Client: How does an antibody grip a helical surface where acidic and basic side chains lie among exposed leucines and aromatic rings? My target is a WXG100 family type VII secretion target.

Target sequence: MAHTFEELVEKQRAADLAHSRVLELRDRYGPPASGQWTETQSGTYETALRAWRDLARDAQTALNEYARDEGRPRADVEADVEEAATGPAQP

Starting antibody Fv: VH: QVQLVQSGAEVKKPGSSVKVSCKASGGSLSNFAIHWVRQAPGQGLEWMGGIIPIKGTTDYNQRFKGRVTITADESTSTAYMELSSLRSEDTAVYYCARVRSRSLTLLPLNYWGQGTLVTVSS VL: DIVMTQTPLSLSVTPGQPASISCRSSQSVQEGGLMDLLHWYLQKPGQSPQLLIYFDDIQASGVPDRFSGSGSGTDFTLKISRVEAEDVGVYYCMQTLQSPLTFGQGTKLEIK

This is the structural model for those sequences.
Amino acid sequence: MAHTFEELVEKQRAADLAHSRVLELRDRYGPPASGQWTETQSGTYETALRAWRDLARDAQTALNEYARDEGRPRADVEADVEEAATGPAQP
Amino acid sequence: QVQLVQSGAEVKKPGSSVKVSCKASGGSLSNFAIHWVRQAPGQGLEWMGGIIPIKGTTDYNQRFKGRVTITADESTSTAYMELSSLRSEDTAVYYCARVRSRSLTLLPLNYWGQGTLVTVSS
Amino acid sequence: DIVMTQTPLSLSVTPGQPASISCRSSQSVQEGGLMDLLHWYLQKPGQSPQLLIYFDDIQASGVPDRFSGSGSGTDFTLKISRVEAEDVGVYYCMQTLQSPLTFGQGTKLEIK
């Protein structure tokens, strides 16, 4: 499976958004403590947490495969992806 | 492979202050948190505090009792840690670490600077 | 503060043999009933710490499969299935559940 650099950036952005969702829920519900969250809140948070973990793993896997396929050092690719994903204006 | 570059080693007298810089590659700090961790000679790692530059939020380990100040300058992509009222026990290597997060908790510290040796002696 | 306690503090291991390091926290480091916010670092001689394992059992990028983490809540183990010369250094566990972030005391691994 061949990845493009643009695909890596989109995967990183998806992971960043999922992470932001986790932080937003944590702020809204308060720390996950026994007895403070409804069953629905707990389920919503666990879904967001798992999504973040999976998207982060997916981004890292794609980055590794791209670096291998392009014959580039992984650290260089990672730095480029991080820089690109931080900037909202990729016109 | 180093994405964080810290200022050079310093030798300081007791009672003075030190300010260590940590310059991040990649420009914007908007999606990053910067942490500071120190290690005295032959000792373990001790978290000092951190900053989330886009939120302006800082948090500190209370063991330092207000002696530590962490700041960031987004225009230069540089974070700073200042430790005041230095004592000989503050002799340590001081590390900065960057994490792609808008929180000082949850994610591990995955990118570290090279460390800055601060020696406090008379 | 969450106190992180490592055992042993020192290991001397023959190359090719397994090693196991324990980390115990004074309170649960589990977030949301799902994720243990417990991480492992290796500091090789003269180097900055490097992330080995995060969220208890996820290998960081580029970390060999011989490193694995396990545990839950307050009791965690780092295992190295076959120790190699490049594995020497000091291993630290660390929690990111709450401020202050805290490390274990470190476990020094040496090759016999």

Consultant: It has to cover the nonpolar groups without burying charges that lack a partner. All the structures and binding effects in this ranked series of variants are computed, not measured. Numbering is sequential along each chain. Antibody residues are marked VH or VL, and the rest are the target's.

Client: What happens with tryptophan in place of VH Asn31, phenylalanine in place of VH Tyr111 and tyrosine in place of VL Ser61?

Consultant: Computed binding goes up, making this the template, the best design so far and the base for further mutations. VH Asn31 only grazes Thr86, whereas tryptophan lies against Asp16, His19 and Thr86. VL Tyr61 rests on Asn64 and Arg74 but gives up serine's hydrogen bonds to them, and VH Phe111 loses Glu78. VH Ser101 and the VH Arg102 backbone gain hydrogen bonds to His19. No single mutation can be credited.

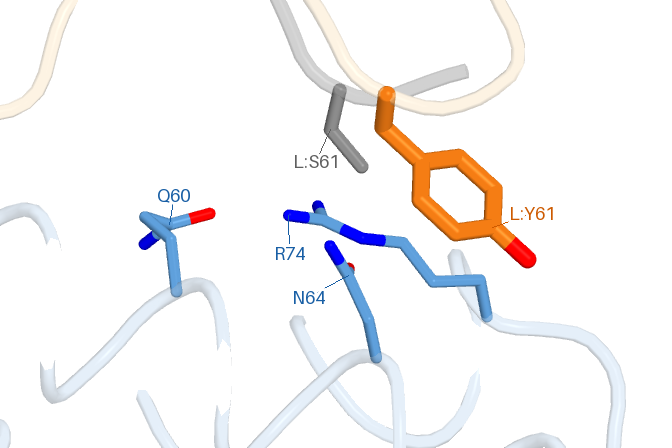
Tyrosine in place of VL Ser61 near Gln60, Asn64 and Arg74, with the old side chain gray, the new one orange and target residues blue. Dashes in these pictures mark polar contacts in a single prediction; some don't hold up in repeat predictions, and the text doesn't count them.

Client: And tyrosine back in place of VH Phe111?

Consultant: That is predicted to improve binding, and it joins the template. Phenylalanine has no lasting contact here in CDR-H3, while tyrosine lies against Glu78 and hydrogen-bonds to it. The hydroxyl is the only difference, so its bond to the carboxylate probably explains the gain.

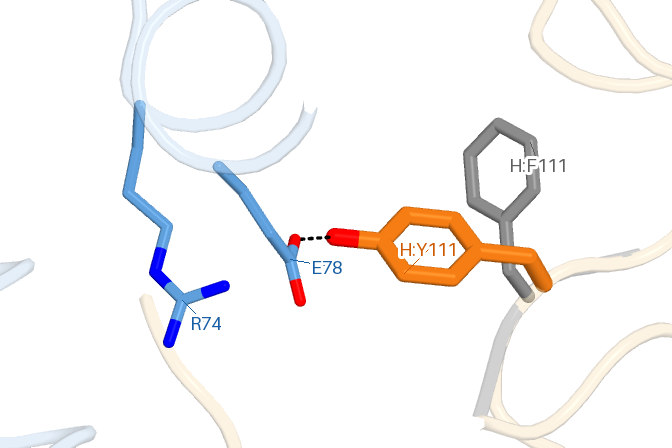
Tyrosine in place of VH Phe111, with Arg74 and Glu78.

Client: What about threonine in place of VH Ser28, tyrosine in place of VH Phe32 and valine in place of VL Leu34?

Consultant: Computed binding is about the same, so the template stays. VH Thr28 skims Thr86 just as serine does. VH Tyr32 adds a hydrogen bond to its contact with Glu82, and VL Val34 touches Glu46 as well as Leu49 and Arg50. The added contacts bring no evident net benefit.

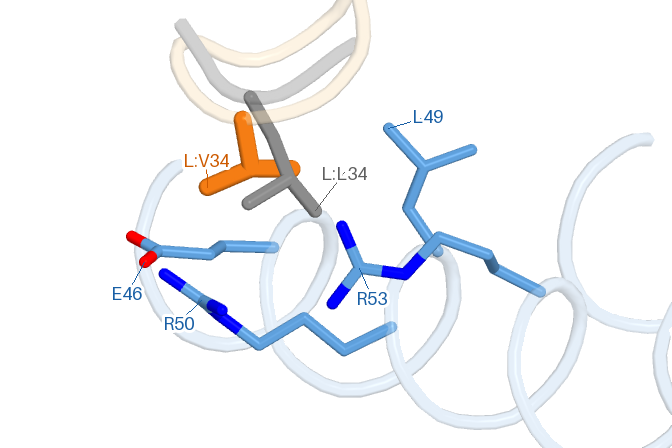
Valine in place of VL Leu34, with Glu46, Leu49, Arg50 and Arg53.

Client: How does serine in place of VL Tyr61 fare?

Consultant: It is predicted to impair binding, and the template keeps tyrosine. Serine recovers hydrogen bonds to Asn64 and Arg74 but no longer sits snugly against Asn64. In this setting, the ring's broad surface seems worth more than those bonds.

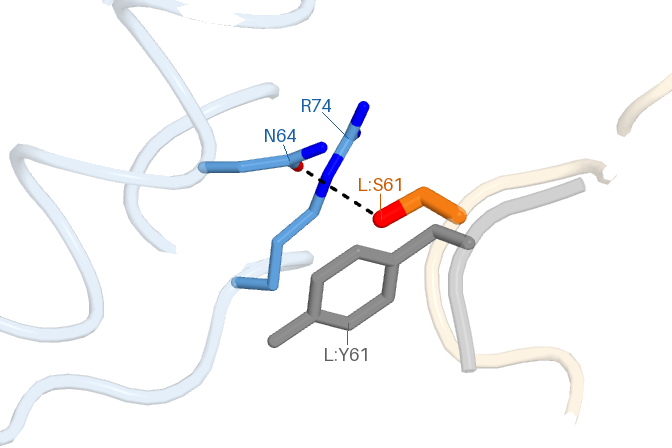
Serine in place of VL Tyr61, beside Asn64 and Arg74.

Client: Suppose there is glutamate in place of VH Trp31, tryptophan in place of VH Leu107 and tyrosine in place of VL Glu31?

Consultant: Computed binding goes down sharply, with no reliable model of the complex. In the template, which stands, VH Trp31 covers Asp16 and Thr86, VH Leu107 meets Trp52, and VL Glu31 forms a salt bridge with Arg26 and a hydrogen bond with Tyr45. Losing that bridge, crowding Trp52 or bringing an acid near Asp16 could each contribute.

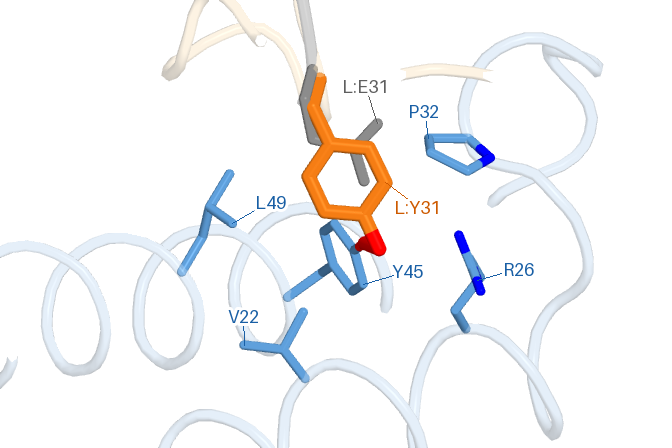
Tyrosine in place of VL Glu31, with Arg26, Tyr45 and Leu49.

Client: What of tryptophan in place of VH Lys55, threonine in place of VH Arg100, and tyrosine in place of both VH Leu106 and VL Leu34?

Consultant: They are predicted to diminish binding greatly and are not kept. The antibody's placement is too uncertain to describe new contacts. Threonine cannot reproduce the VH Arg100 salt bridge to Asp16, and larger rings might fit poorly where the old side chains meet Leu23, Trp52, Leu49 and Arg50.

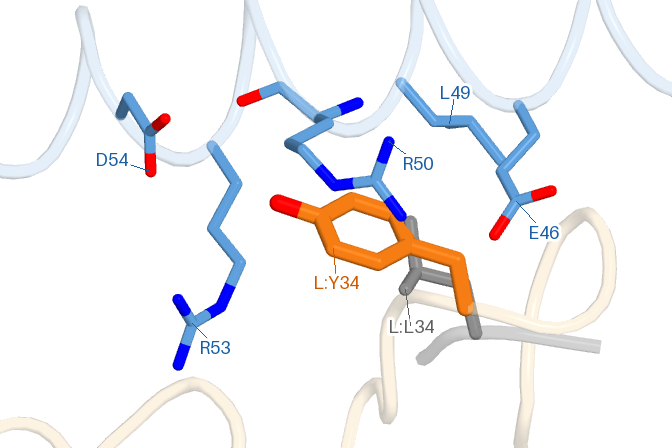
Tyrosine in place of VL Leu34, with Glu46, Leu49 and Arg50.

Client: And tyrosine in place of VH Leu106 alone?

Consultant: Computed binding falls steeply, so leucine stays. Tyrosine retains the Trp52 contact, reaches Leu23 and Arg26, and hydrogen-bonds to Arg26. Those contacts don't explain the loss, though the site may suit a compact aliphatic group better than a long, polar-tipped ring.

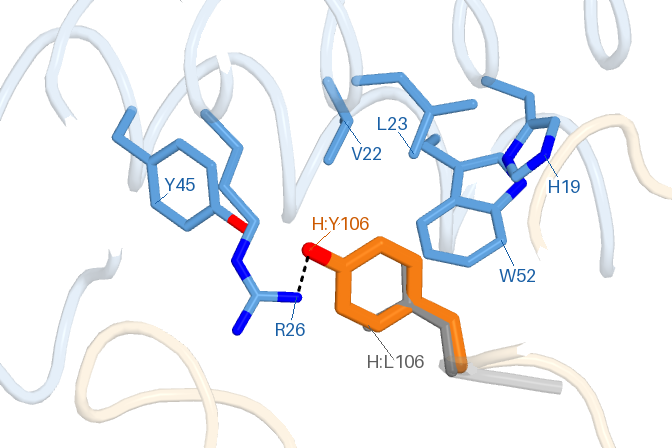
Tyrosine in place of VH Leu106, among Leu23, Arg26 and Trp52.

Client: What comes of lysine in place of VH Arg98, glutamine in place of VH Ser101 and tyrosine in place of VL Phe55?

Consultant: The set is predicted to impair binding severely, and it yields no trustworthy arrangement. The template remains, with VH Arg98 paired to Glu82, VH Ser101 hydrogen-bonded to His19 and VL Phe55 brushing Trp52. Even conservative mutations alter reach and bonding geometry, which may matter here.

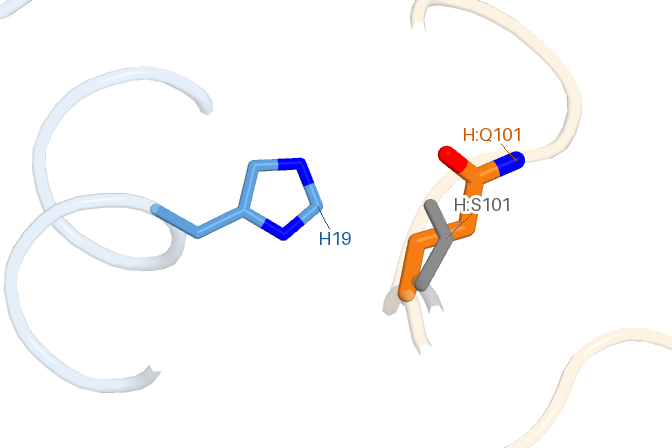
Glutamine in place of VH Ser101, beside His19.

Client: How about lysine in place of VH Trp31, leucine in place of VL Glu31 and serine in place of VL Tyr61?

Consultant: Computed binding drops a long way, leaving the template unchanged. No dependable complex emerges. The design removes the rings that cover Asp16, Thr86, Asn64 and Arg74, along with the carboxylate that holds Arg26 and Tyr45, and this result alone cannot separate those losses.

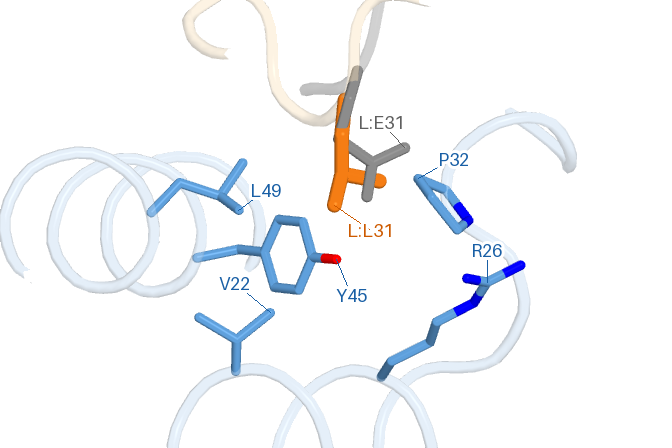
Leucine in place of VL Glu31, with Arg26, Tyr45 and Leu49.

Client: And lysine in place of VH Trp31, with leucine in place of VL Gln30, valine in place of VL Leu34 and serine in place of VL Tyr61?

Consultant: This design is predicted to boost binding and becomes the template. VH Lys31 keeps Thr86 but leaves Asp16, and VL Val34 trades Arg50 for Glu46 while staying on Leu49. VL Ser61 now hydrogen-bonds to Gln60 and Glu78, away from Asn64 and Arg74. Neither residue at VL position 30 steadily touches the target.

Elsewhere, VH Leu106 meets Arg26, VH Leu107 meets His19 and VL Tyr54 hydrogen-bonds to Gln60, while the CDR-H3 hydrogen bonds to His19 disappear. Credit belongs to the whole set. Since the previous design has the same lysine and serine, suspicion there falls on its loss of VL Glu31.

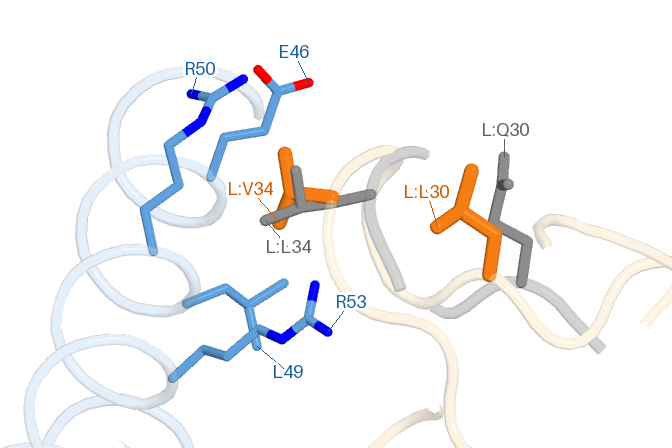
Valine in place of VL Leu34 and leucine in place of VL Gln30, with Glu46, Leu49, Arg50 and Arg53.

Client: What about arginine in place of VH Lys31, tryptophan in place of VH Leu107, isoleucine in place of VL Gly32 and arginine in place of VL Gln59?

Consultant: Computed binding goes far down, and none is retained. VH Arg31 still touches Thr86, VH Trp107 stays on His19 and Trp52 with a new hydrogen bond to His19, and VL Ile32 reaches Trp37 and Tyr45. However, the antibody shifts, VL Arg59 finds no stable partner and VL Ser61 loses its bond to Glu78. Added bulk may be displacing the interface.

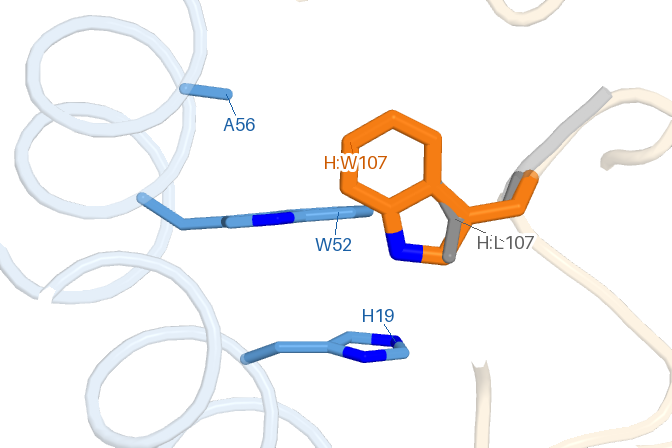
Tryptophan in place of VH Leu107, with His19, Trp52 and Ala56.

Client: What follows from phenylalanine in place of both VH Arg102 and VH Ser103, plus isoleucine in place of VL Ala60?

Consultant: They are predicted to diminish binding sharply, so the template holds. VH Phe102 meets Ala89 and Gln90, where arginine only skims Leu23, and VH Phe103 keeps serine's Leu23 contact. VL Ile60 reaches Arg74, while neighbouring VL Ser61 touches Asn64 and loses its Glu78 hydrogen bond. That loss may contribute, but the contacts don't clearly explain so large a drop.

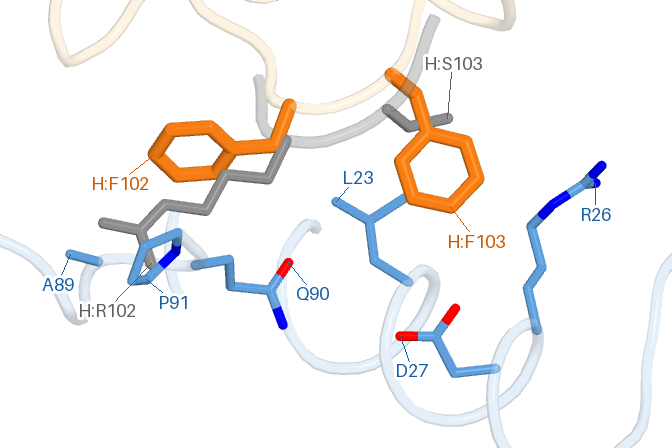
Phenylalanine in place of VH Arg102 and VH Ser103, with Leu23, Arg26, Ala89 and Gln90.

Client: And glycine in place of VH Thr105, isoleucine in place of VL Gly32 and histidine in place of VL Gln59?

Consultant: Computed binding is essentially level, and the template is kept. VH Gly105 gives up a faint touch on Arg26, VL Ile32 again lies against Trp37 and Tyr45, and VL His59 makes a backbone hydrogen bond with Asn64. The isoleucine thus appears tolerable, at least in this company.

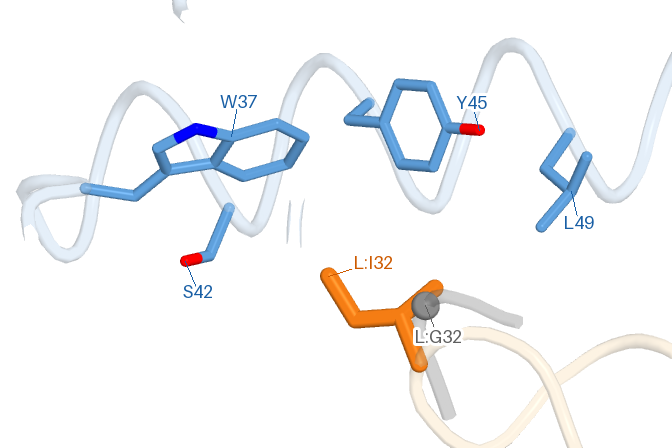
Isoleucine in place of VL Gly32, with Trp37, Tyr45 and Leu49.

Client: How does a design fare with tryptophan in place of VH Leu107, leucine in place of both VL Glu31 and VL Asp56, and arginine in place of VL Gln59?

Consultant: It is predicted to impair binding greatly and is set aside. The antibody sits differently altogether. VH Trp107 leaves His19 and Trp52 for Lys11, Ala14, Leu55 and Asp58, and VL Leu31 abandons Arg26 and Tyr45 for Ala51 and Leu55. VL Leu56 and VL Arg59 make little or no contact. The original fit is presumably no longer favorable.

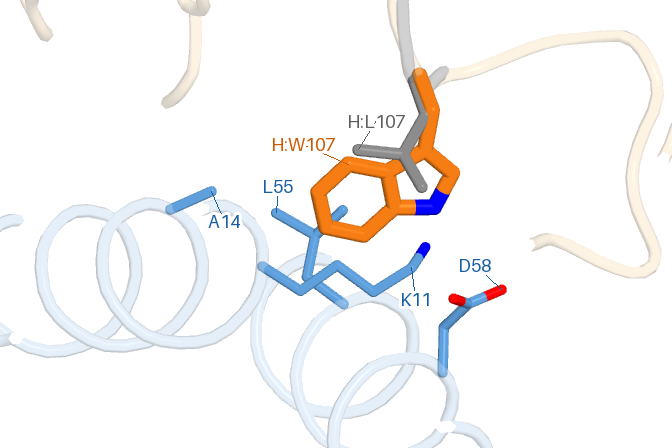
Tryptophan in place of VH Leu107 near Lys11, Ala14, Leu55 and Asp58, with the old binder laid onto the new pose.

Client: What does serine in place of VH Val99 do?

Consultant: Computed binding goes down, so valine stays. Neither residue steadily touches the target, and VH Arg100 and VH Ser101 even regain Gln12 and His19, so the contacts offer no explanation. Valine may help shape CDR-H3 from within.

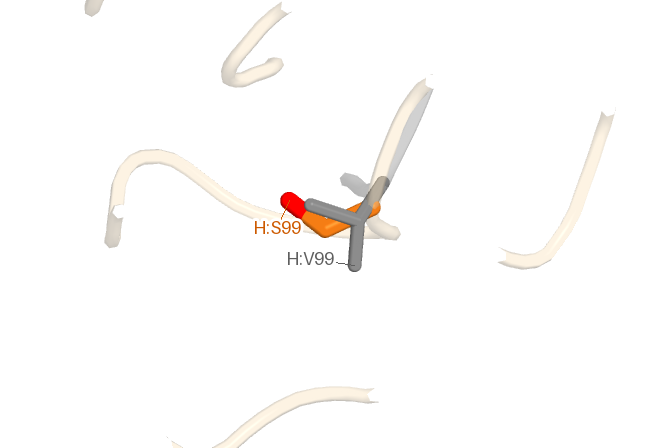
Serine in place of VH Val99, with no target residue close enough to be drawn.

Client: And methionine in place of VL Glu31?

Consultant: That is predicted to diminish binding severely, and glutamate remains. Methionine keeps Leu49 but loses the Arg26 salt bridge and both the hydrogen bond and packing with Tyr45. VH Ser103 and VH Thr105 form hydrogen bonds to Arg26, but these neutral partners apparently cannot replace the carboxylate.

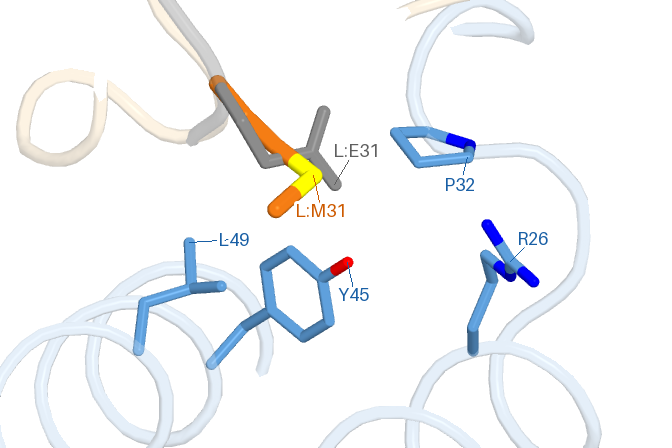
Methionine in place of VL Glu31, with Arg26, Pro32, Tyr45 and Leu49.

Client: Which design ranks highest overall?

Consultant: The current template, which is predicted to improve binding greatly over the start and has a confidently modelled interface. Its net mutations are lysine in place of VH Asn31, leucine in place of VL Gln30 and valine in place of VL Leu34.

Its sequence: VH: QVQLVQSGAEVKKPGSSVKVSCKASGGSLSKFAIHWVRQAPGQGLEWMGGIIPIKGTTDYNQRFKGRVTITADESTSTAYMELSSLRSEDTAVYYCARVRSRSLTLLPLNYWGQGTLVTVSS VL: DIVMTQTPLSLSVTPGQPASISCRSSQSVLEGGVMDLLHWYLQKPGQSPQLLIYFDDIQASGVPDRFSGSGSGTDFTLKISRVEAEDVGVYYCMQTLQSPLTFGQGTKLEIK

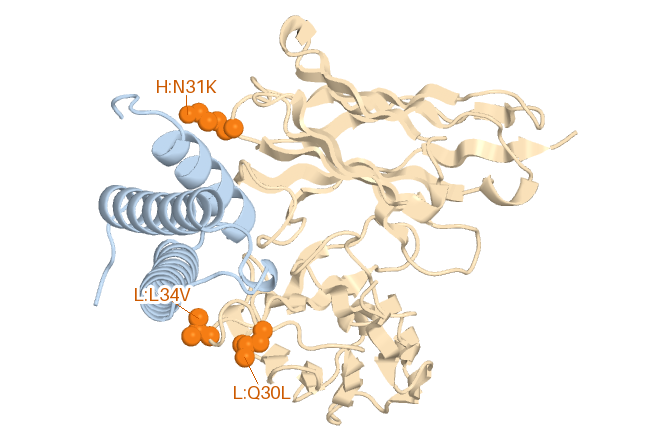
The whole final complex, with the target pale blue, the binder pale orange and side chains that differ from the start as orange spheres.

Client: So what does this target want from a binder?

Consultant: The predictions favor matched charges around a modestly sized nonpolar patch. Single mutations support glutamate at VL 31 for Arg26 and Tyr45, tyrosine at VH 111 for Glu78, leucine at VH 106 against Trp52, and valine at VH 99.

In the model, VH Leu107, VL Met35 and VL Phe55 also surround Trp52, and VL Val34 covers Leu49. VH Arg98 pairs with Glu82, VH Arg100 with Asp16 and Glu82, and VL Asp57 with Arg53 and Arg57, while VL Tyr54 and VL Ile58 meet Gln60. None of those roles is tested alone. At VL 61, tyrosine leads in a direct comparison, yet serine serves in the best design with different partners.

The predictions argue against removing the VL Glu31 charge or putting tyrosine at VH 106. They also disfavor large rings at VH 102, 103 and 107, though that evidence comes only from combined mutations. On this surface, extra contacts alone are a poor guide to computed binding.